# Nanobody swaps against a cytokinin riboside 5'-monophosphate phosphoribohydrolase

The surface covered by this nanobody comprised a strand, its flanking loops and part of a nearby helix, with acidic and hydrophobic side chains lying close together. It belonged to a cytokinin riboside 5'-monophosphate phosphoribohydrolase from Actinomycetes. All structures and binding outcomes here were computed, not measured.

Target sequence: MSADQPAICVYCASGPVDEEYLRLAVDLGTGLAQAGLSLVSGGGNISMMGSIARATRSAGGRTIGVIPEHLMAKEVADLDADELIVTDTMRERKRLMEELSDGFVTLPGGIGTLEEFFETWTGGYLGEHDKPVVIVNLDGFYDPLLDWLRVLQTRGFVSEYALDRLIVVETAADAIAQLTRR

Starting nanobody: QVQLVESGGGLVQAGGSLRLSCAASGRTSSLLVMGWFRQAPGKEREFVAAINLIRGDTYYADSVKGRFTISRDNAKNTVYLQMNSLKPEDTAVYYCAAGRVLLKGRPDTRYDYWGQGTQVTVSS

A model of the two together, with the target as the first chain:
Amino acid sequence: MSADQPAICVYCASGPVDEEYLRLAVDLGTGLAQAGLSLVSGGGNISMMGSIARATRSAGGRTIGVIPEHLMAKEVADLDADELIVTDTMRERKRLMEELSDGFVTLPGGIGTLEEFFETWTGGYLGEHDKPVVIVNLDGFYDPLLDWLRVLQTRGFVSEYALDRLIVVETAADAIAQLTRR
Amino acid sequence: QVQLVESGGGLVQAGGSLRLSCAASGRTSSLLVMGWFRQAPGKEREFVAAINLIRGDTYYADSVKGRFTISRDNAKNTVYLQMNSLKPEDTAVYYCAAGRVLLKGRPDTRYDYWGQGTQVTVSS
Repeated sequence: MSADQPAICVYCASGPVDEEYLRLAVDLGTGLAQAGLSLVSGGGNISMMGSIARATRSAGGRTIGVIPEHLMAKEVADLDADELIVTDTMRERKRLMEELSDGFVTLPGGIGTLEEFFETWTGGYLGEHDKPVVIVNLDGFYDPLLDWLRVLQTRGFVSEYALDRLIVVETAADAIAQLTRR
Repeated sequence: QVQLVESGGGLVQAGGSLRLSCAASGRTSSLLVMGWFRQAPGKEREFVAAINLIRGDTYYADSVKGRFTISRDNAKNTVYLQMNSLKPEDTAVYYCAAGRVLLKGRPDTRYDYWGQGTQVTVSS
């Protein structure tokens, strides 16, 4: 059961990205704080992951970071988080991020972001959790992926039920609106 | 997977000083905080001091502020507790502890690893 303030897990890039993606992270972090939602992140302090954590705190929000030991240097552990947890493995990181959260948002990112997205989405449609799974398709960033998922549906590999579990939005504000529905 | 070994305990007169050491070994790169706790006979274990291993911030229980100082040697994975102006009520087994969780404002909780303790006895 959630504590006093719901927490939202955000998956995003930890490596170099263009400024528009950093702005998206800032907008989401600010929006989470203003909506009374805590941030759960991978616990890194660079790129989008760092930007969302700093923006959340700057707007008065609470942040929780979860970072595996072997990534503490590469992602620069976020020591300003309200809670920072070091895990032994990526698998433990992902499990704990899910456990701590009441919903999930995927921002533009690479392989690690997508791997986290698929695990969380799969858990939802298999009934392991009933938490909202949101993906932010900024300016069509995820159009090729979403188009392929629809092809997989027509070929019988992805059910309509699974796709109905995925909430696709285009902006940070729309993501927040979805996460604050009852 | 992290071992903590305390040293430096002993018998000392009231008003005297002792310096405790705690050496960490094993998977120490995951540690964010180390601290000291103490337990007197018949009492619950209580927080004494802690240090953030990354930034060096220190925290103290009210009962020891101004008398005890925690410090670290990052090169040796060792923390120290300098105990000055010792009183008979400081008599206890002192335990080193280390944690992989850093809670802002709560340095007295969430320790994963514990040493076996070292006895400090302060005589009048």

Numbering ran sequentially along each chain, without an antibody numbering scheme. Each round altered the best design so far, called the reference, and was compared with it.

## Round 1: p.Arg55Lys

According to the structural model, p.Arg55Lys decreased binding. Like arginine, the lysine in CDR2 lay against target Leu79 and formed a salt bridge with target Asp80, so the contacts did not explain the loss. Arginine's broader, flatter charged group may have fitted better. The reference stayed.

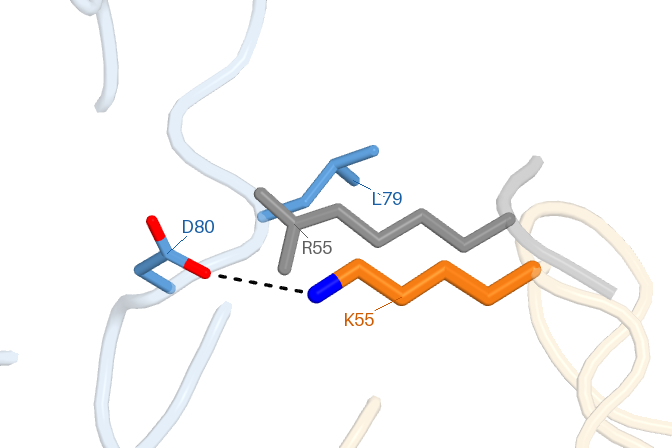
p.Arg55Lys beside target Leu79 and Asp80, with the old side chain gray, the new one orange and target residues blue. Each close-up shows one of several predicted models, with close polar atoms joined by dashes; the text follows the consensus of the predictions, so the two can differ.

## Round 2: p.Arg110Asn

There was reason to expect that p.Arg110Asn made binding neither stronger nor weaker. Arg110 in CDR3 had formed a salt bridge with target Glu83, whereas the shorter, neutral asparagine found no steady partner. Binder Ser29 gained contact with target Glu69. The bridge appeared dispensable, but the swap was not kept.

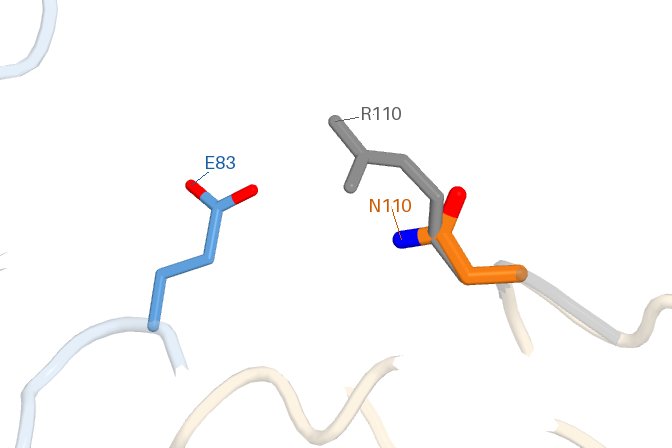
p.Arg110Asn with target Glu83.

## Round 3: p.Leu32Gly

In the computational screen, p.Leu32Gly was predicted to weaken binding greatly. Leu32 in CDR1 had rested on target Leu84 and Val86, and with glycine the nanobody could not be placed reliably. Removing the side chain probably emptied a hydrophobic junction and loosened the loop. Leucine was retained.

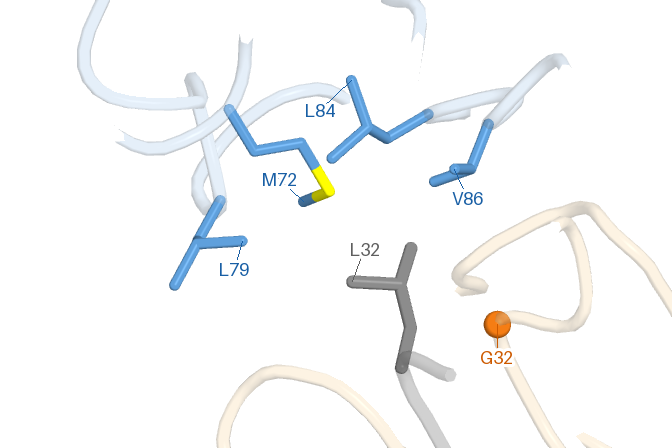
p.Leu32Gly with target Met72, Leu79, Leu84 and Val86.

## Round 4: p.Ile54Pro

Predicted binding after p.Ile54Pro improved, tentatively. Both residues touched target Leu79, and proline's ring may have stiffened CDR2 while preserving that nonpolar contact. The bridge from binder Arg110 to target Glu83 disappeared, again suggesting that it mattered little. This variant became the reference.

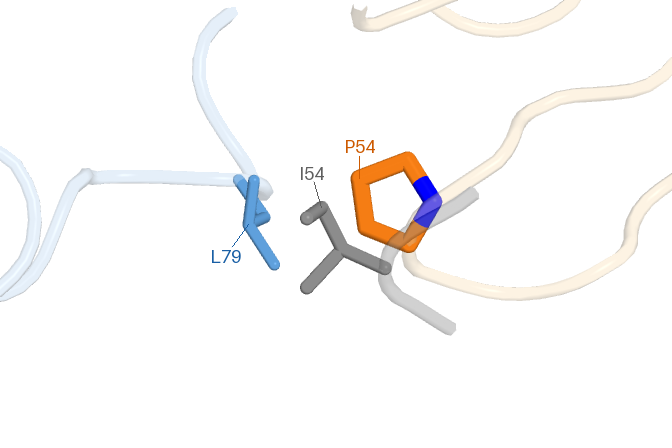
p.Ile54Pro with target Leu79.

## Round 5: p.Ser30Arg

For the p.Ser30Arg variant, the modelled strength of binding shrank. Ser30 in CDR1 had leaned on target Glu69. Arginine kept that contact and added salt bridges to target Glu69 and Asp88, while binder Arg100 gained a bridge to target Glu92 and a hydrogen bond to the target's Val86 backbone.

These gains did not account for the result, though a further bulky cation near binder Arg27 and Arg100 may have carried a cost. The swap was dropped.

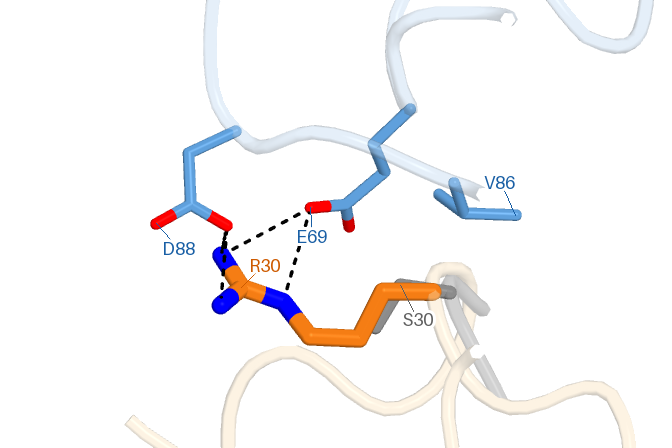
p.Ser30Arg with target Glu69, Val86 and Asp88.

## Round 6: p.Leu32Val and p.Leu102Ser

According to the structural model, p.Leu32Val with p.Leu102Ser sharply decreased binding. In the reference, Leu32 of CDR1 covered target Leu84 and Val86, and Leu102 of CDR3 bonded to target Leu84 backbone to backbone. The variant had no dependable bound arrangement. Both swaps removed hydrophobic bulk near the target strand, but their effects could not be separated. Neither was kept.

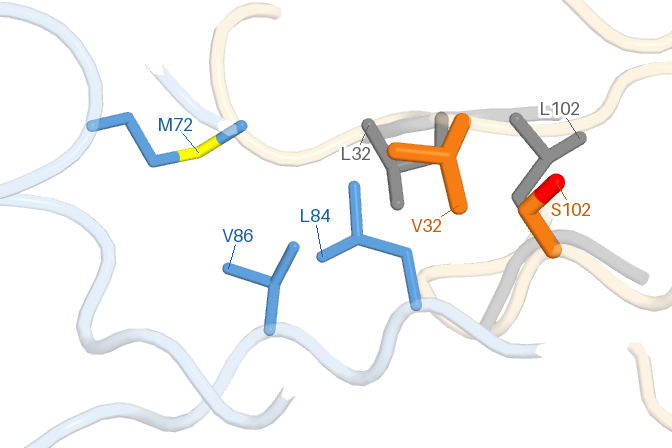
p.Leu32Val and p.Leu102Ser with target Met72, Leu84 and Val86.

## Round 7: p.Ser29Tyr and p.Arg100Asn

There was reason to expect that p.Ser29Tyr with p.Arg100Asn made binding much weaker. Ser29 in CDR1 had hydrogen-bonded to target Glu69, while Arg100 in CDR3 had paired with the target's Val86 backbone and bridged to its Asp88. The variant's placement was too uncertain to read contacts. The added aromatic bulk, the lost charge or both could have been responsible. The reference stood.

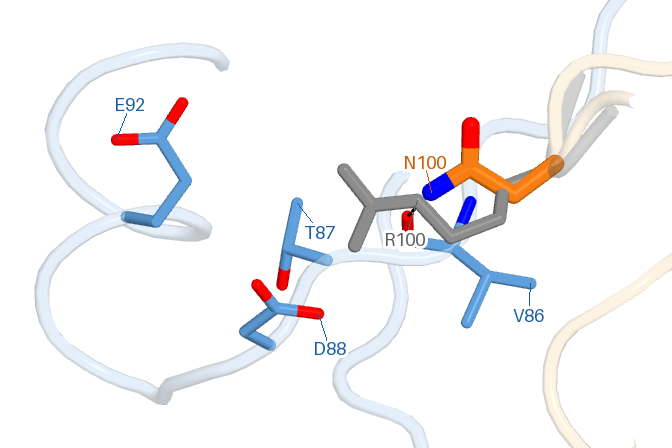
p.Arg100Asn with target Val86, Thr87, Asp88 and Glu92.

## Round 8: p.Ser30Leu

In the computational screen, p.Ser30Leu was predicted to leave binding about unchanged. Leucine took over serine's contact with target Glu69, binder Ser29 also settled against Glu69, and binder Arg100 reached target Glu92. This part of CDR1 seemed to tolerate neutral bulk without profiting from it. The swap was not adopted.

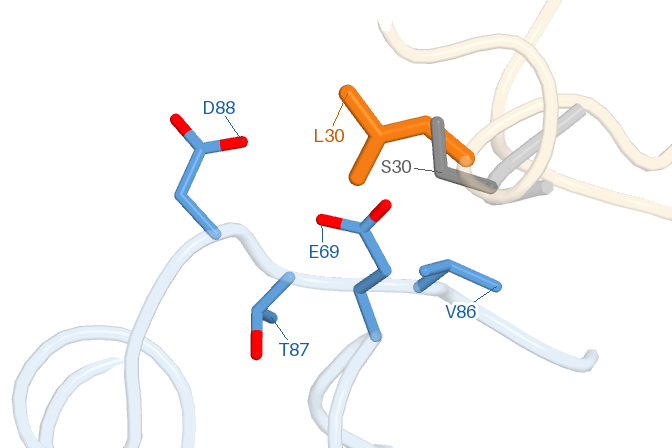
p.Ser30Leu with target Glu69, Val86, Thr87 and Asp88.

## Round 9: p.Lys104Leu

Predicted binding after p.Lys104Leu was, tentatively, much reduced. Lys104 in CDR3 had lain along target Asp82 and shared a backbone hydrogen bond with it. With leucine, no trustworthy complex emerged. A branched, uncharged side chain plausibly suited the acidic target loop poorly, and lysine stayed.

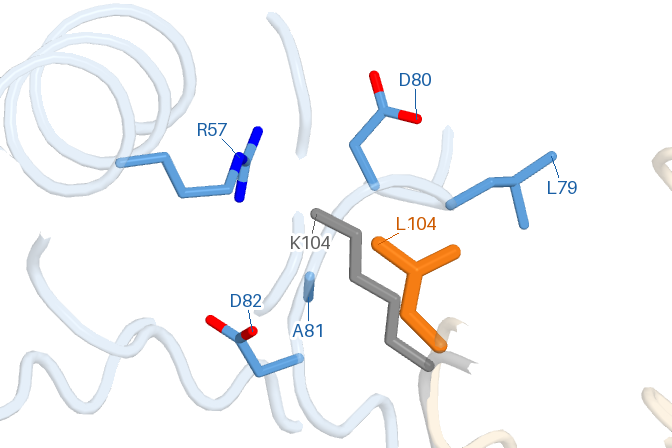
p.Lys104Leu with target Arg57, Leu79, Asp80, Ala81 and Asp82.

## Round 10: p.Ser30Gly

For the p.Ser30Gly variant, the modelled strength of binding grew. Where serine had pressed on target Glu69, glycine only grazed target Glu69, Met72 and Val86. Binder Arg100 now rested on Val86 and gained hydrogen bonds to the target backbone at Val86 and Thr87.

Since arginine and leucine had not helped here, extra room or flexibility in CDR1 may have let the neighbouring CDR3 seat better. This variant became the reference.

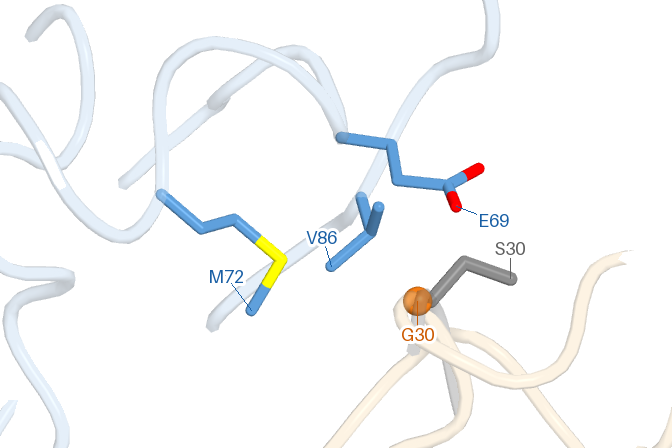
p.Ser30Gly with target Glu69, Met72 and Val86.

## Round 11: p.Leu102Ile

According to the structural model, p.Leu102Ile greatly decreased binding. The backbone bond from this CDR3 position to target Leu84 survived. Binder Arg100 lost a hydrogen bond to the target's Val86 backbone, while binder Lys104 gained one to the target's Asp80 backbone. That exchange hardly explained so large a drop, although branching nearer the main chain may have disturbed the loop's fit. The swap was discarded.

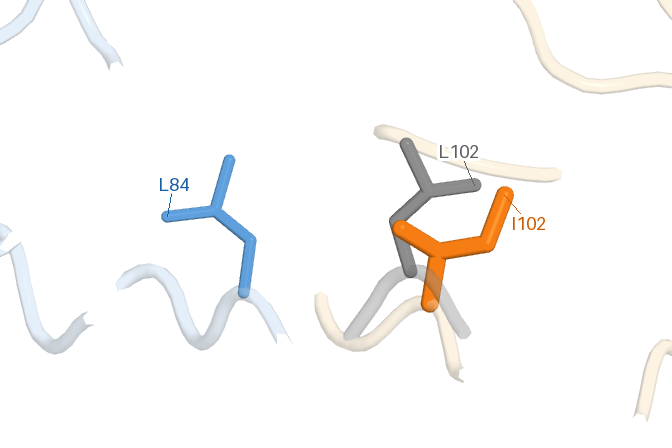
p.Leu102Ile with target Leu84.

## Round 12: p.Lys104Met

There was reason to expect that p.Lys104Met made binding far weaker. Methionine preserved both the backbone bond and the close contact with target Asp82. Because it resembled lysine in shape yet fared badly, as leucine had, the likely missing feature was positive charge near target Asp80 and Asp82. The reference was unchanged.

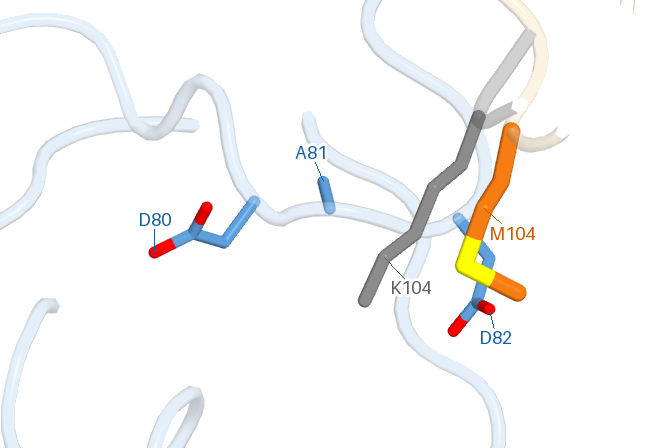
p.Lys104Met with target Asp80, Ala81 and Asp82.

## Round 13: p.Ser29Gly and p.Leu103Val

In the computational screen, p.Ser29Gly with p.Leu103Val was predicted to strengthen binding. In CDR1, glycine gave up serine's hydrogen bond to target Glu69 and only brushed Glu69 and Met72. In CDR3, valine sat against target Glu83 as leucine had.

Binder Lys104 gained a salt bridge to target Asp82 and a hydrogen bond to the target's Asp80 backbone. Binder Arg110 regained its bridge to Glu83, while Arg100 lost a hydrogen bond to the target's Val86 backbone. A more pliable CDR1 or valine's preference for extended backbones could have helped, but neither swap was tested alone. Both entered the reference.

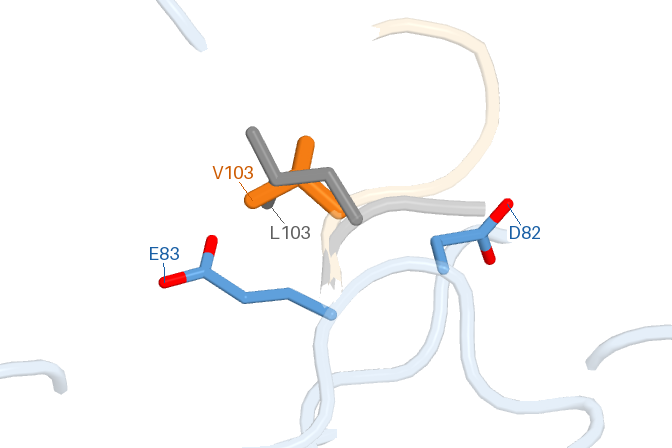
p.Leu103Val with target Asp82 and Glu83.

## Round 14: p.Val103Ala

Predicted binding after p.Val103Ala was reduced, tentatively. Valine had nestled against target Glu83, whereas alanine only skimmed target Asp82 and Glu83. This CDR3 position apparently needed more than a methyl group to cover the glutamate's hydrocarbon stem. Valine stayed.

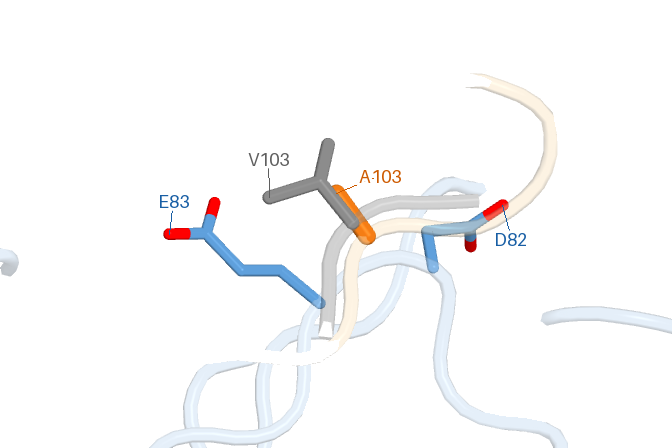
p.Val103Ala with target Asp82 and Glu83.

## Round 15: p.Leu102Glu

For the p.Leu102Glu variant, the modelled strength of binding shrank. The backbone bond to target Leu84 persisted, but binder Lys104 lost its salt bridge to target Asp82 while gaining contact with target Asp80. Negative charge in CDR3 probably sat poorly near this acidic surface, although the larger drop with isoleucine suggested that shape also mattered. The swap was not kept.

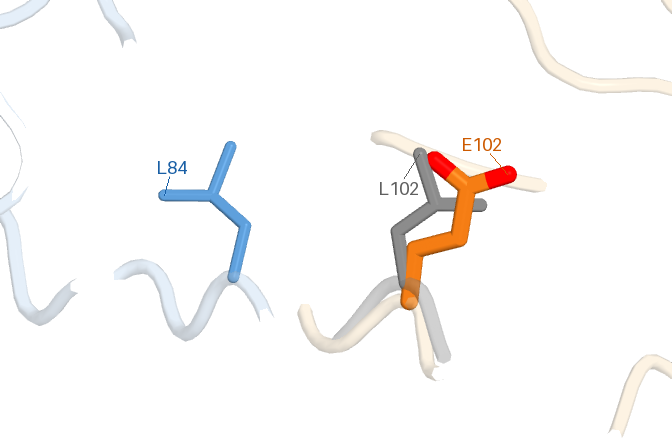
p.Leu102Glu with target Leu84.

## The final design

The best design was the reference from round 13, carrying p.Ser29Gly, p.Ser30Gly, p.Ile54Pro and p.Leu103Val. It was predicted to bind far better than the starting nanobody, with a confidently modelled interface.

Final nanobody: QVQLVESGGGLVQAGGSLRLSCAASGRTGGLLVMGWFRQAPGKEREFVAAINLPRGDTYYADSVKGRFTISRDNAKNTVYLQMNSLKPEDTAVYYCAAGRVLVKGRPDTRYDYWGQGTQVTVSS

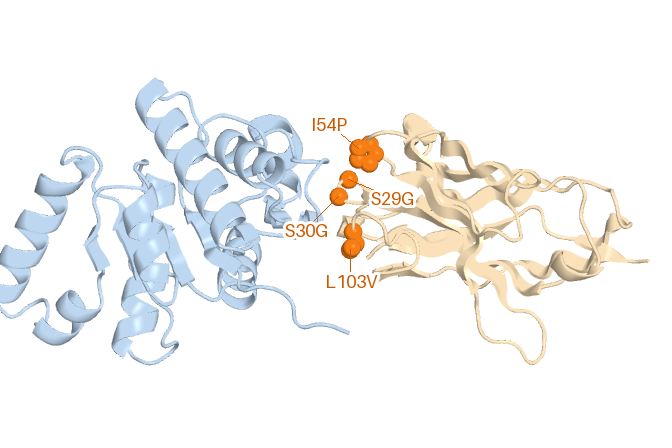
The final complex, with the target pale blue, the binder pale orange and side chains that differ from the start as orange spheres.

## What the predictions favored

The predictions favored a CDR3 running along the target strand, with backbone bonds from binder Arg100, Leu102 and Lys104 to target Val86, Leu84 and Asp82, respectively. Leucine was preferred at binder position 102, and valine over alanine at 103. Binder Leu32 covered target Leu84 and Val86, Val101 met target Ile85, and Pro54 met target Leu79.

Around this core, the models favored positive charge at particular sites: binder Lys104 by the acidic loop, and arginine over lysine at position 55 by target Asp80. Binder Arg27 and Arg100 faced target Glu69, with Arg100 also reaching Asp88, though neither was tested alone. The Arg110 bridge appeared optional. Glycine suited binder position 30 and was at least compatible with position 29.

The predictions argued against stripping the side chain from binder Leu32, replacing Lys104 with a hydrophobic residue, reshaping or charging Leu102, and adding arginine at position 30, even though it brought new salt bridges.